A nanobody against Aliivibrio salmonicida VSAL_I2591

The target is VSAL_I2591, a UPF0231 family protein from Aliivibrio salmonicida. Its site spans strands, helices and nearby loops, and mixes hydrophobic side chains with acidic ones.

Target sequence: MDYEFKKNTLDGTYHANFSMGHEAMGRWLVEDVAKDTELLAELYKQIAAVKNTQDEWKLSGKVMTLVLTDQEVIVQENALFENSEEEFEEDIHIYDDECISVCGLEDFETMLQSWEAFIRRF

Starting nanobody (VHH) sequence: EVQLVESGGGVVQPGRSLRLSCAASGFTISDYIMHWVRQAPGKGLEWIGNIFGSGITFYNPSLKSLVTISRDDSTNTLYLQMNSLRAEDTAIYYCAKGMSASGSDDPEENRIYWGKGTLVTVSS

Backbone model:
């Protein structure tokens, strides 16, 4: 999982470019975490809490859900396919790579640290 | 060759339970995110839920209390348990092989395959 962070100097918005298959992680990071330092602190606490355990921790957002475990971190949209009135058998698609991102717990922690360092510069 | 074959559909009375099966061949189901999807007559696709390699499941919030996804790795079979069936649960039910459960970015690992579907009719 590779990523690059940018700030748009014209409107002050933050952008994250993630490698293919991880776009959902980038959207979650920018939209749900953003500059929320209390959430960042909670995320670090829960990362430490699941390490070397069989426990999971879930954070349900309005659009996306995060699950932390010792083995993996999952970000997924709450509803992948819903009310596609235009689509039938010939056009059935699951857009997993746009709606789901999976990475290791260590890679997730490193990504959060990089995000925190980036937003702190501004 | 990748194949997915759903079974267990049929006519059931409202309030009953039904378990659907999806027999997979040509790949190991625990290596991939596996999905259940349904399509009611004249409607679009509705995602039911999925199961990750670890066994973690996600469900459509509107269906969460009514369905359970499981898998038997020894038979390479995915299951959908449906409880308290209603007429609105009448649909063709599909299983699908999704992307790699490990987060690989290999396009061949992430290719989507669909079963042919099994019809469930909930009718008195």
């Amino acid at each position: 999982m590779d990523y690059e962070f940018k700030k748009n100097t014209l409107d002050g918005t933050y952008h994250a470019n993630f490698s293919m298959g991880h776009e959902a992680m980038g959207r979650w990071l920018v939209e749900d975490v953003a500059k929320d330092t209390e959430l960042l602190a909670e995320l670090y606490k829960q990362i430490a809490a699941v390490k070397n355990t069989q426990d999971e921790w879930k954070l349900s957002g309005k659009v996306m859900t995060l699950v932390l475990t010792d083995q993996e971190v999952i970000v997924q949209e709450n509803a992948l396919f819903e009310n596609s009135e235009e689509e039938f058998e010939e056009d059935i698609h699951i857009y997993d790579d746009e709606c789901i991102s999976v990475c290791g717990l260590e890679d997730f922690e490193t990504m959060l640290q990089s995000w925190e360092a980036f937003i702190r510069r501004f | 060759e990748v194949q997915l074959v759903e079974s267990g559909g049929g006519v059931v009375q409202p309030g009953r339970s039904l378990r659907l099966s999806c027999a997979a061949s040509g790949f190991t189901i625990s290596d991939y995110i596996m999905h259940w999807v349904r399509q009611a007559p004249g409607k679009g696709l509705e995602w039911i839920g999925n199961i990750f390699g670890s066994g973690i499941t996600f469900y459509n919030p509107s269906l969460k209390s009514l369905v359970t996804i499981s898998r038997d790795d020894s038979t390479n079979t995915l299951y959908l348990q449906m409880n308290s069936l209603r007429a609105e649960d009448t649909a063709i039910y599909y299983c699908a092989k999704g992307m790699s459960a490990s987060g690989s970015d290999d396009p061949e690992e992430n290719r989507i395959y669909w079963g042919k579907g099994t019809l469930v009719t909930v009718s008195s």

All structures and outcomes here are computed predictions, with nothing measured in a laboratory. Numbering is sequential along each chain and follows no antibody scheme.

At the start, the nanobody's CDR2 lies across the target's strands around Ile74, while its framework meets target Phe81, Ile92 and their neighbours. CDR1 and CDR3 both reach target Asp96. Each mutant is made from and compared with the parent, the best design so far. Residues belong to the nanobody unless marked as the target's.

The first mutant combines p.Ile33Leu in CDR1 with p.Ala101Ser and p.Ser102Gly in CDR3. Ile33 rests on target Ile100, Ala101 grazes target Glu72 and Val102, and Ser102 has no stable contact. This is probably a poorer predicted binder, and the parent stays. Leu33 lies against target Asp96 instead, and Phe52 loses target Val102, so weaker hydrophobic packing may be the cost.

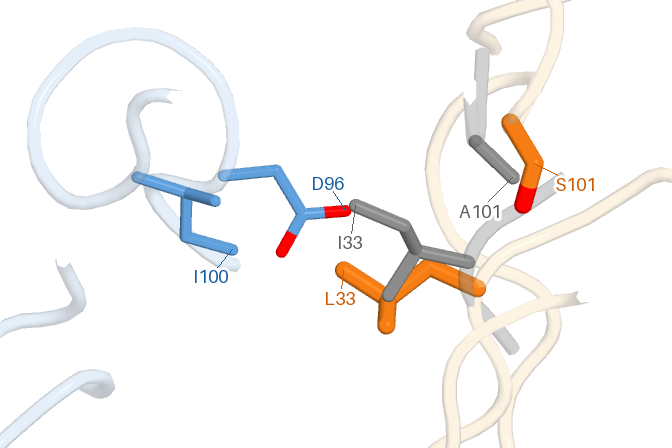
The p.Ile33Leu and p.Ala101Ser substitutions, with old side chains gray, new ones orange, and target Asp96 and Ile100 blue. Here and below, any dashes link polar atoms that lie close in one sampled model; the text goes by what most predictions agree on, which may be fewer bonds.

The next mutant carries p.Phe58Ser in CDR2 with p.Met99His and p.Ile112Val in CDR3. Phe58 covers target Thr65, Val67, Ile74 and Gln76, Met99 contacts target Asp96, and Ile112 meets target Ile94. The set is expected to reduce affinity and is dropped. In a shifted pose, Ser58 hydrogen-bonds to target Gln76 and His99 to target Asp96 and Asp97. These bonds probably cannot replace an aromatic ring spread across the strands.

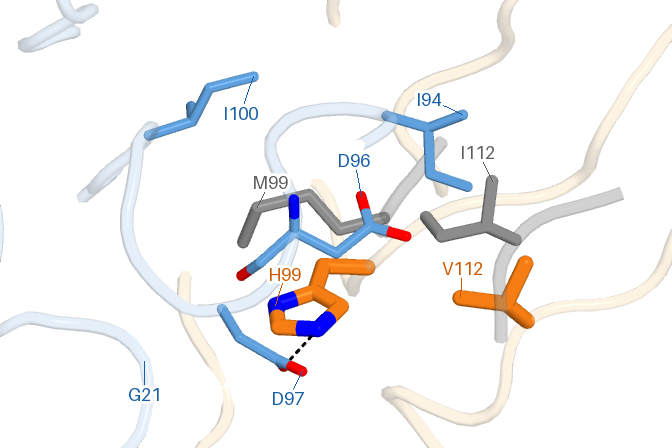
The p.Met99His and p.Ile112Val substitutions near target Ile94, Asp96 and Asp97.

Within CDR2, p.Asn50Leu, p.Phe52Arg and p.Tyr59Gln come together. Asn50 hydrogen-bonds to target Gln76, Phe52 sits on target Ile74, Ile100 and Val102, and Tyr59 brushes target Asn78. The result is a far poorer predicted binder and is discarded. No reliable binding geometry emerges, though placing a charge on a hydrophobic patch while removing a hydrogen bond is a plausible cause.

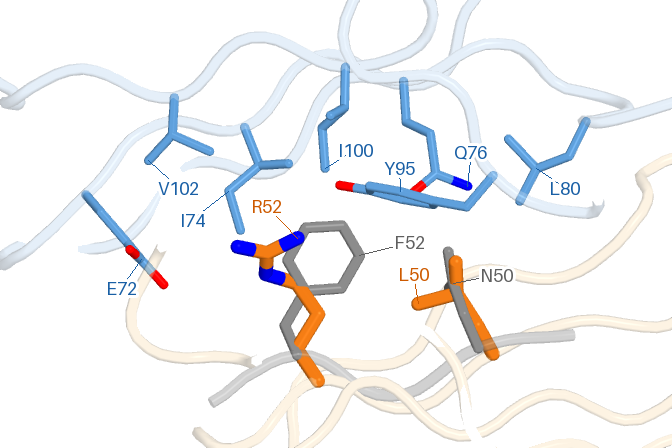
The p.Phe52Arg and p.Asn50Leu substitutions with target Ile74, Gln76, Ile100 and Val102.

Another mutant joins p.Ile56Val in CDR2 to p.Met99Lys and p.Ser102Gly. Ile56 touches target Ile74, Met99 lies against target Asp96 and bonds to it through its backbone, and Ser102 has no regular partner. The combination is expected to enhance affinity and becomes the parent. Val56 meets target Val67 as well as Ile74, and Lys99 adds hydrogen bonds to the backbone of target Gly21, Asp96 and Ile100. Backbone carbonyls suit lysine's ammonium group, which may explain the gain, although no substitution is tested alone.

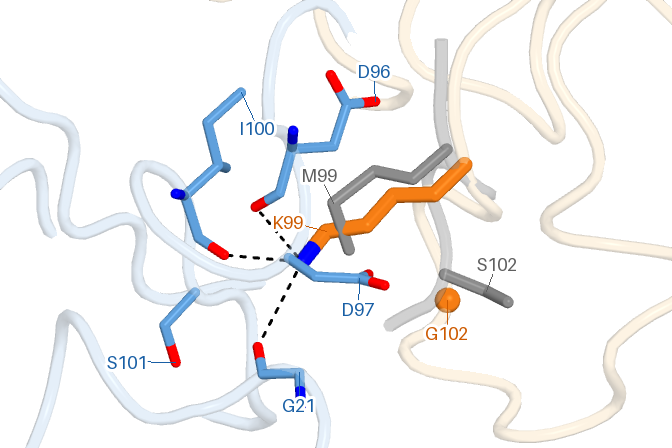
The p.Met99Lys and p.Ser102Gly substitutions with target Gly21, Asp96 and Ile100.

On this parent, p.Phe52Val is paired with p.Gly98Lys in CDR3. Phe52 covers target Ile74, Ile100 and Val102, while Gly98 only skims target Asp96. Predicted affinity falls sharply, and the parent is retained. The complex cannot be modelled with confidence. Valine may be too short to span the patch, or lysine may not fit where glycine sits.

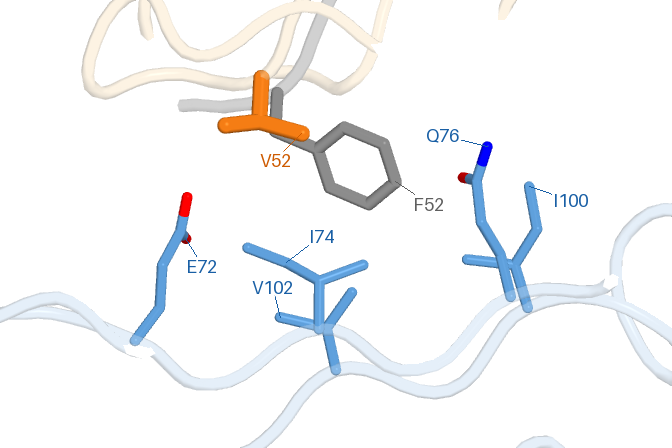
The p.Phe52Val substitution with target Ile74, Ile100 and Val102.

The pair p.His35Lys and p.Ile112Tyr alters a CDR1 histidine that touches target Ile94 and hydrogen-bonds to target Asp96, and an isoleucine in marginal contact with target Ile94. The mutant is probably a poorer predicted binder and is set aside. Lys35 forms a salt bridge with target Asp96, and Tyr112 rests on target Ile94. These reasonable-looking contacts do not explain the result.

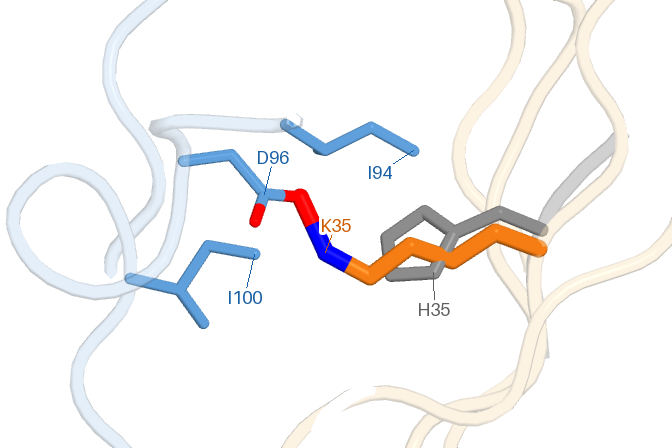
The p.His35Lys substitution with target Ile94, Asp96 and Ile100.

In CDR3, p.Ser100Pro, p.Ala101Ser and p.Ile112Pro replace lightly engaged residues. Ser100 has no lasting contact, Ala101 grazes target Glu72 and Val102, and Ile112 brushes target Ile94. This is a better predicted binder, and all three substitutions carry forward. Ser101 hydrogen-bonds to target Glu72, while neither proline holds a contact. The first mutant also has Ser101 but lacks this bond, so the prolines may help by shaping the loop.

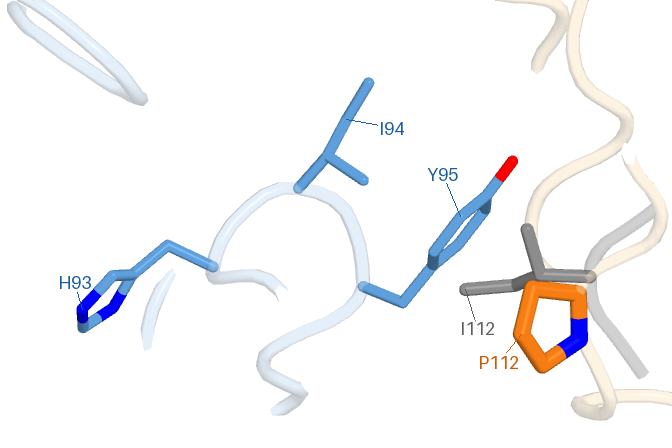
The p.Ile112Pro substitution near target His93, Ile94 and Tyr95.

Next come p.Phe58Met, p.Lys99Asp and p.Tyr113Val. Phe58 spans target Thr65, Val67, Ile74 and Gln76, Lys99 bonds to the backbone of target Gly21 and Ile100, and Tyr113 in CDR3 is unengaged. Together they are expected to reduce affinity, so none is kept. The pose moves, Met58 misses target Thr65, and Asp99 lies close to target Asp96 and Asp97. Charge repulsion is a likely contributor, along with lost hydrogen bonds to target Glu72.

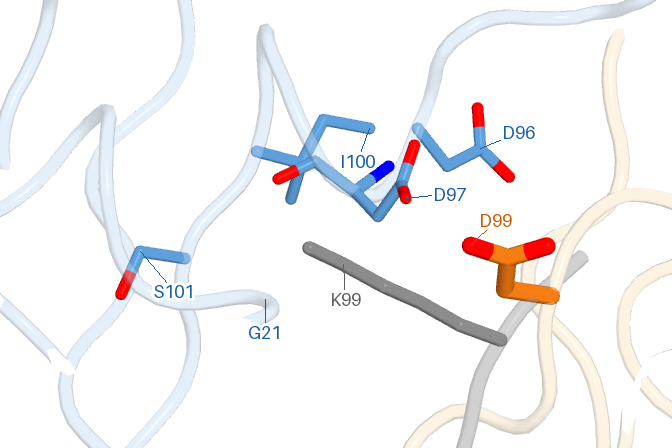
The p.Lys99Asp substitution with target Gly21, Asp96, Asp97 and Ile100.

Further along CDR3, p.Asp105Ser accompanies p.Pro107Asp. Asp105 sits near the like charge of target Asp2, and Pro107 has no consistent partner. The pair is expected to enhance affinity and gives the new parent. Ser105 makes no stable contact, and Asp107 just reaches target Met20 and His22. Elsewhere, Asn60 and Pro61 settle on target Phe81, and the Gly102 backbone bonds to target Glu72. Relief of repulsion may underlie the gain.

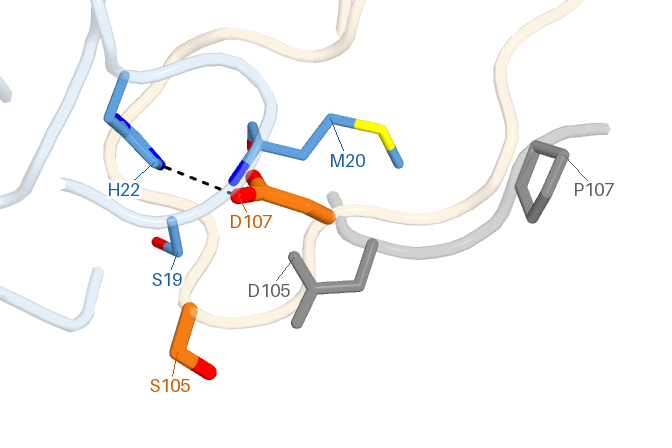
The p.Asp105Ser and p.Pro107Asp substitutions near target Ser19, Met20 and His22, with the old binder laid onto the new pose.

The substitutions p.Ala96Phe and p.Asp107Leu change CDR3 residues with only glancing contacts, Ala96 with target Ile92 and Asp107 with target Met20 and His22. The mutant is a poorer predicted binder and is dropped. Phe96 meets target Ile94 and Tyr95, and Leu107 meets target Met20, but the nanobody shifts and loses framework contacts with target Phe81 and Phe88. The added bulk seems to displace existing packing.

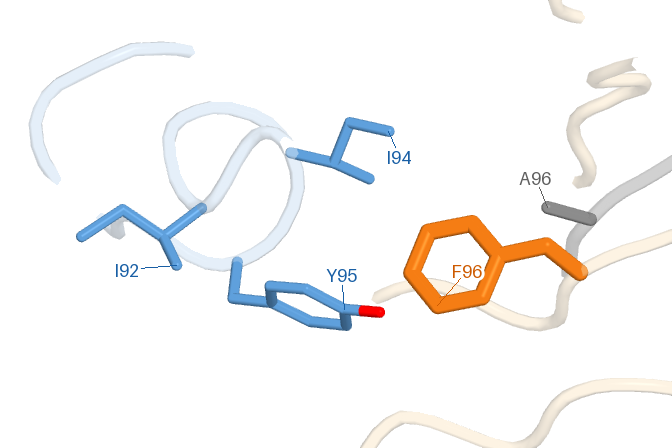
The p.Ala96Phe substitution with target Ile92, Ile94 and Tyr95.

A further mutant carries p.Ile33Leu, p.Val56Ile and p.Glu109Asp. Ile33 touches target Ile100, Val56 touches target Val67 and Ile74, and Glu109 in CDR3 has no steady partner. Expected affinity is about the same, and the parent stays. In an altered pose, Leu33 keeps target Ile100 and Ile56 adds target Glu56 and Thr69, while Lys99 no longer rests on target Ile100. These conservative exchanges appear to be tolerated.

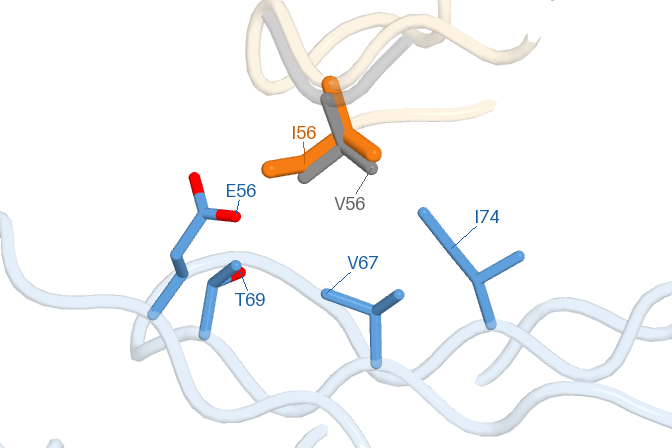
The p.Val56Ile substitution with target Glu56, Val67, Thr69 and Ile74.

Then p.Val56Ile returns with p.Asp107Ser, replacing the valine on target Val67 and Ile74 and the aspartate at the edge of target Met20 and His22. Predicted binding is essentially unchanged, and neither is adopted. Ile56 again reaches further, but Phe58 loses target Val67, and Ser107 is unengaged. This suggests that neither Val56 nor Asp107 is the main source of the earlier gains.

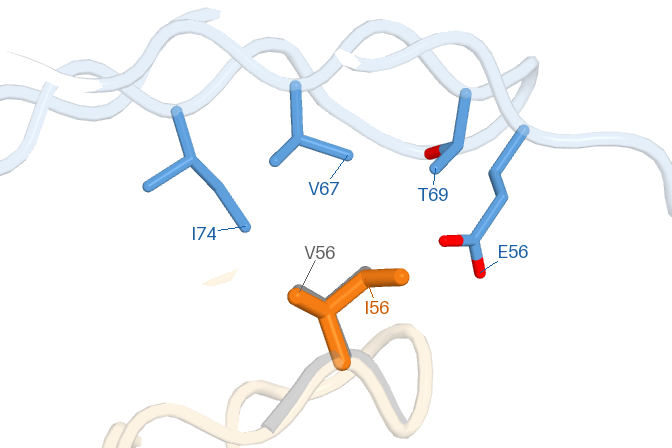
The p.Val56Ile substitution among target Glu56, Val67, Thr69 and Ile74.

With p.Phe52Ile and p.Gly102Tyr, the changes fall on the ring covering target Ile74, Ile100 and Val102 and the glycine whose backbone bonds to target Glu72. The mutant is a far poorer predicted binder and is discarded. Ile52 only grazes target Glu72 and Gln76, Tyr102 scarcely reaches target Val102, and the displaced pose costs Ser54 contacts with target Gln71 and Glu72. Hydrophobicity alone may be insufficient at position 52, though the tyrosine could share the blame.

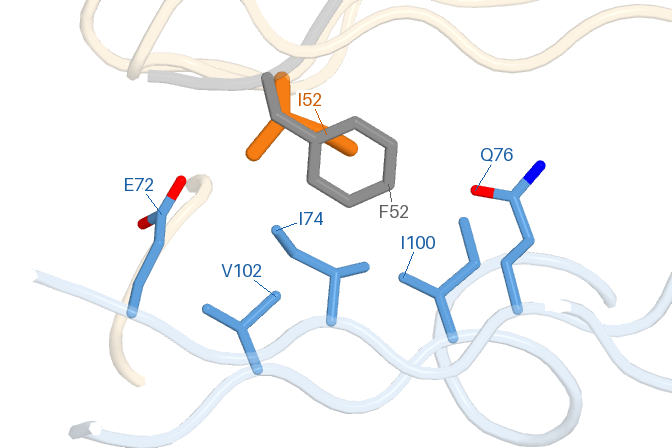
The p.Phe52Ile substitution with target Glu72, Ile74, Gln76, Ile100 and Val102.

Also in CDR2, p.Phe52Leu is combined with p.Ser54Thr. Phe52 occupies the same hydrophobic patch, while Ser54 lies against target Gln71 and hydrogen-bonds to target Glu72. The pair is expected to reduce affinity greatly, and the parent stands. As the pose shifts, Thr54 keeps a bond to target Glu72, but Leu52 retains only target Ile74. Leucine probably lacks the broad face needed to reach target Ile100 and Val102 as well.

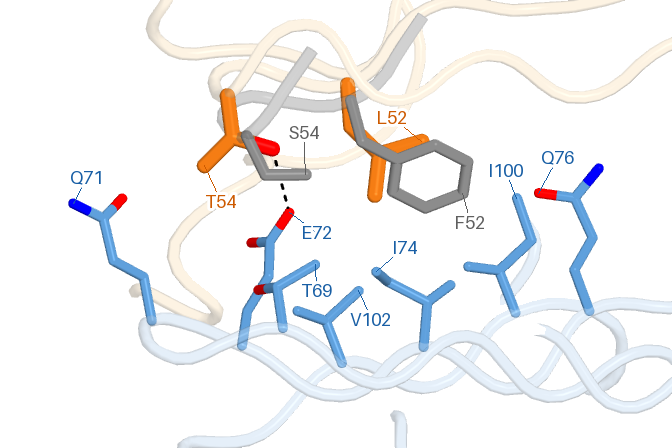
The p.Ser54Thr and p.Phe52Leu substitutions with target Gln71, Glu72, Ile74, Ile100 and Val102.

The set p.His35Tyr, p.Asn50Thr and p.Gly102Arg replaces residues that hydrogen-bond to target Asp96, Gln76 and Glu72, respectively. It yields a much poorer predicted binder and is not kept. Tyr35 still bonds to target Asp96 and gains hydrophobic neighbours, including target Leu80 and Phe81. However, the pose changes, and Thr50 and Arg102 lose their predecessors' bonds. Those losses, or crowding by the larger ring, may outweigh the new packing.

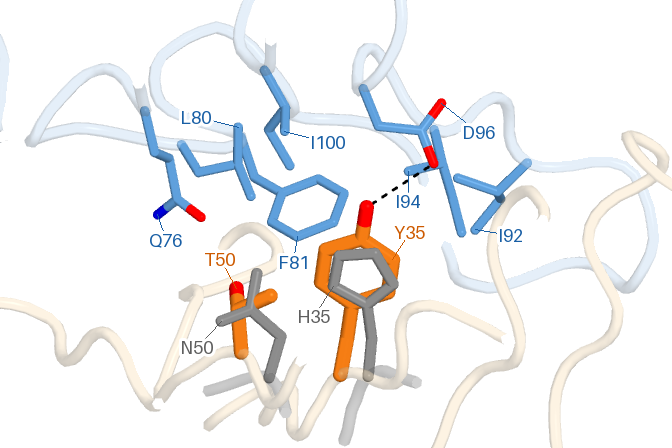
The p.His35Tyr and p.Asn50Thr substitutions with target Gln76, Leu80, Phe81 and Asp96.

Another mutant takes p.Asp31Glu in CDR1 with p.Asp106Ser and p.Arg111Lys in CDR3, all at positions without persistent target contacts. Expected affinity stays about level, so the parent remains. The new side chains are also unengaged. The pose moves, and gains at target Ile94 and Tyr95 may offset losses at target Phe81 and Asp96.

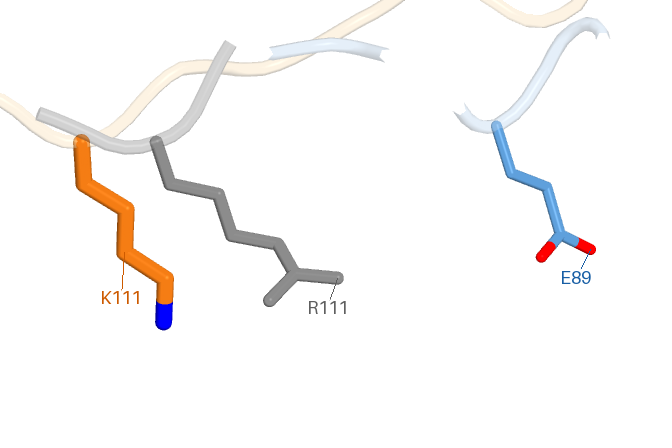
The p.Arg111Lys substitution with target Glu89.

The pair p.His35Arg and p.Asn110His changes the histidine bonded to target Asp96 and a CDR3 asparagine whose backbone bonds to target His93. The mutant is a comparable predicted binder and does not replace the parent. Arg35 forms a salt bridge with target Asp96, but Lys99 loses its backbone bond to that residue, and His110 only brushes target His93. As with lysine at position 35, the salt bridge brings no evident net benefit.

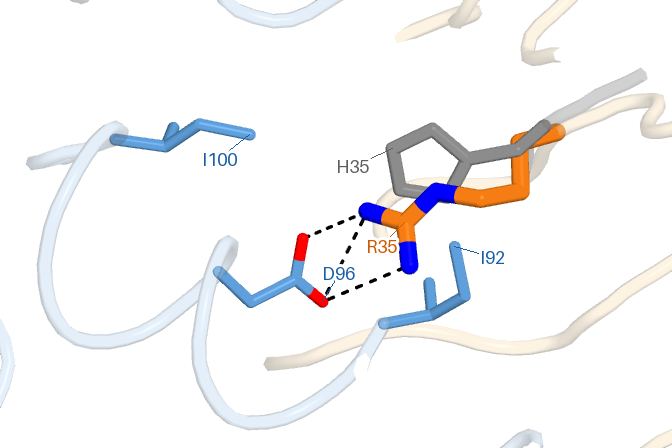
The p.His35Arg substitution with target Ile92, Asp96 and Ile100.

The best design overall carries p.Ile56Val, p.Met99Lys, p.Ser100Pro, p.Ala101Ser, p.Ser102Gly, p.Asp105Ser, p.Pro107Asp and p.Ile112Pro. It is a far better predicted binder than the starting nanobody, and its interface is modelled with confidence.

Final sequence: EVQLVESGGGVVQPGRSLRLSCAASGFTISDYIMHWVRQAPGKGLEWIGNIFGSGVTFYNPSLKSLVTISRDDSTNTLYLQMNSLRAEDTAIYYCAKGKPSGGSSDDEENRPYWGKGTLVTVSS

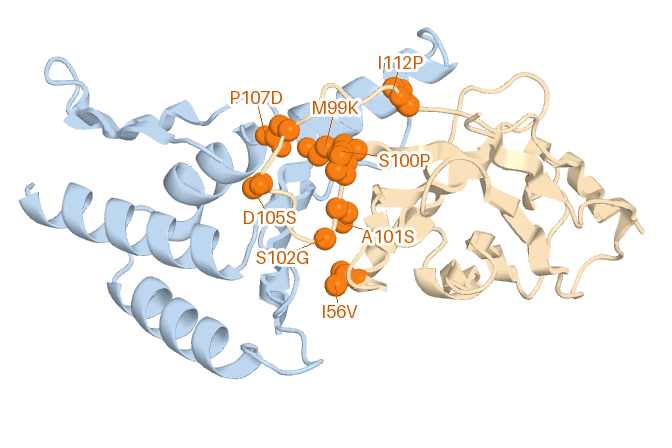
The whole final complex, with the target pale blue, the binder pale orange and side chains that differ from the start as orange spheres.

The predictions favor aromatic cover of the target's strands, with Phe52 on target Ile74, Ile100 and Val102 and Phe58 on target Thr65, Val67, Ile74 and Gln76. Every mutant lacking Phe52 fares far worse, although each carries other substitutions too. Positions 33 and 56 appear to accept similar aliphatic side chains. Framework Leu45, Trp47, Asn60, Pro61 and Trp114 complete the packing around target Phe81, Phe88 and Ile92.

Around that core, the predictions favor hydrogen-bond donors: Asn50 for target Gln76, histidine or arginine at 35 for target Asp96, and the small Ser54, Ser101 and Gly102 for target Glu72. In CDR3 they favor lysine at 99 reaching the target's backbone, a neutral residue at 105, and possibly prolines at 100 and 112. They argue against non-aromatic replacements at 52 and 58, acidic side chains beside the target's aspartates, and bulky residues at nanobody positions 96, 98 and 102.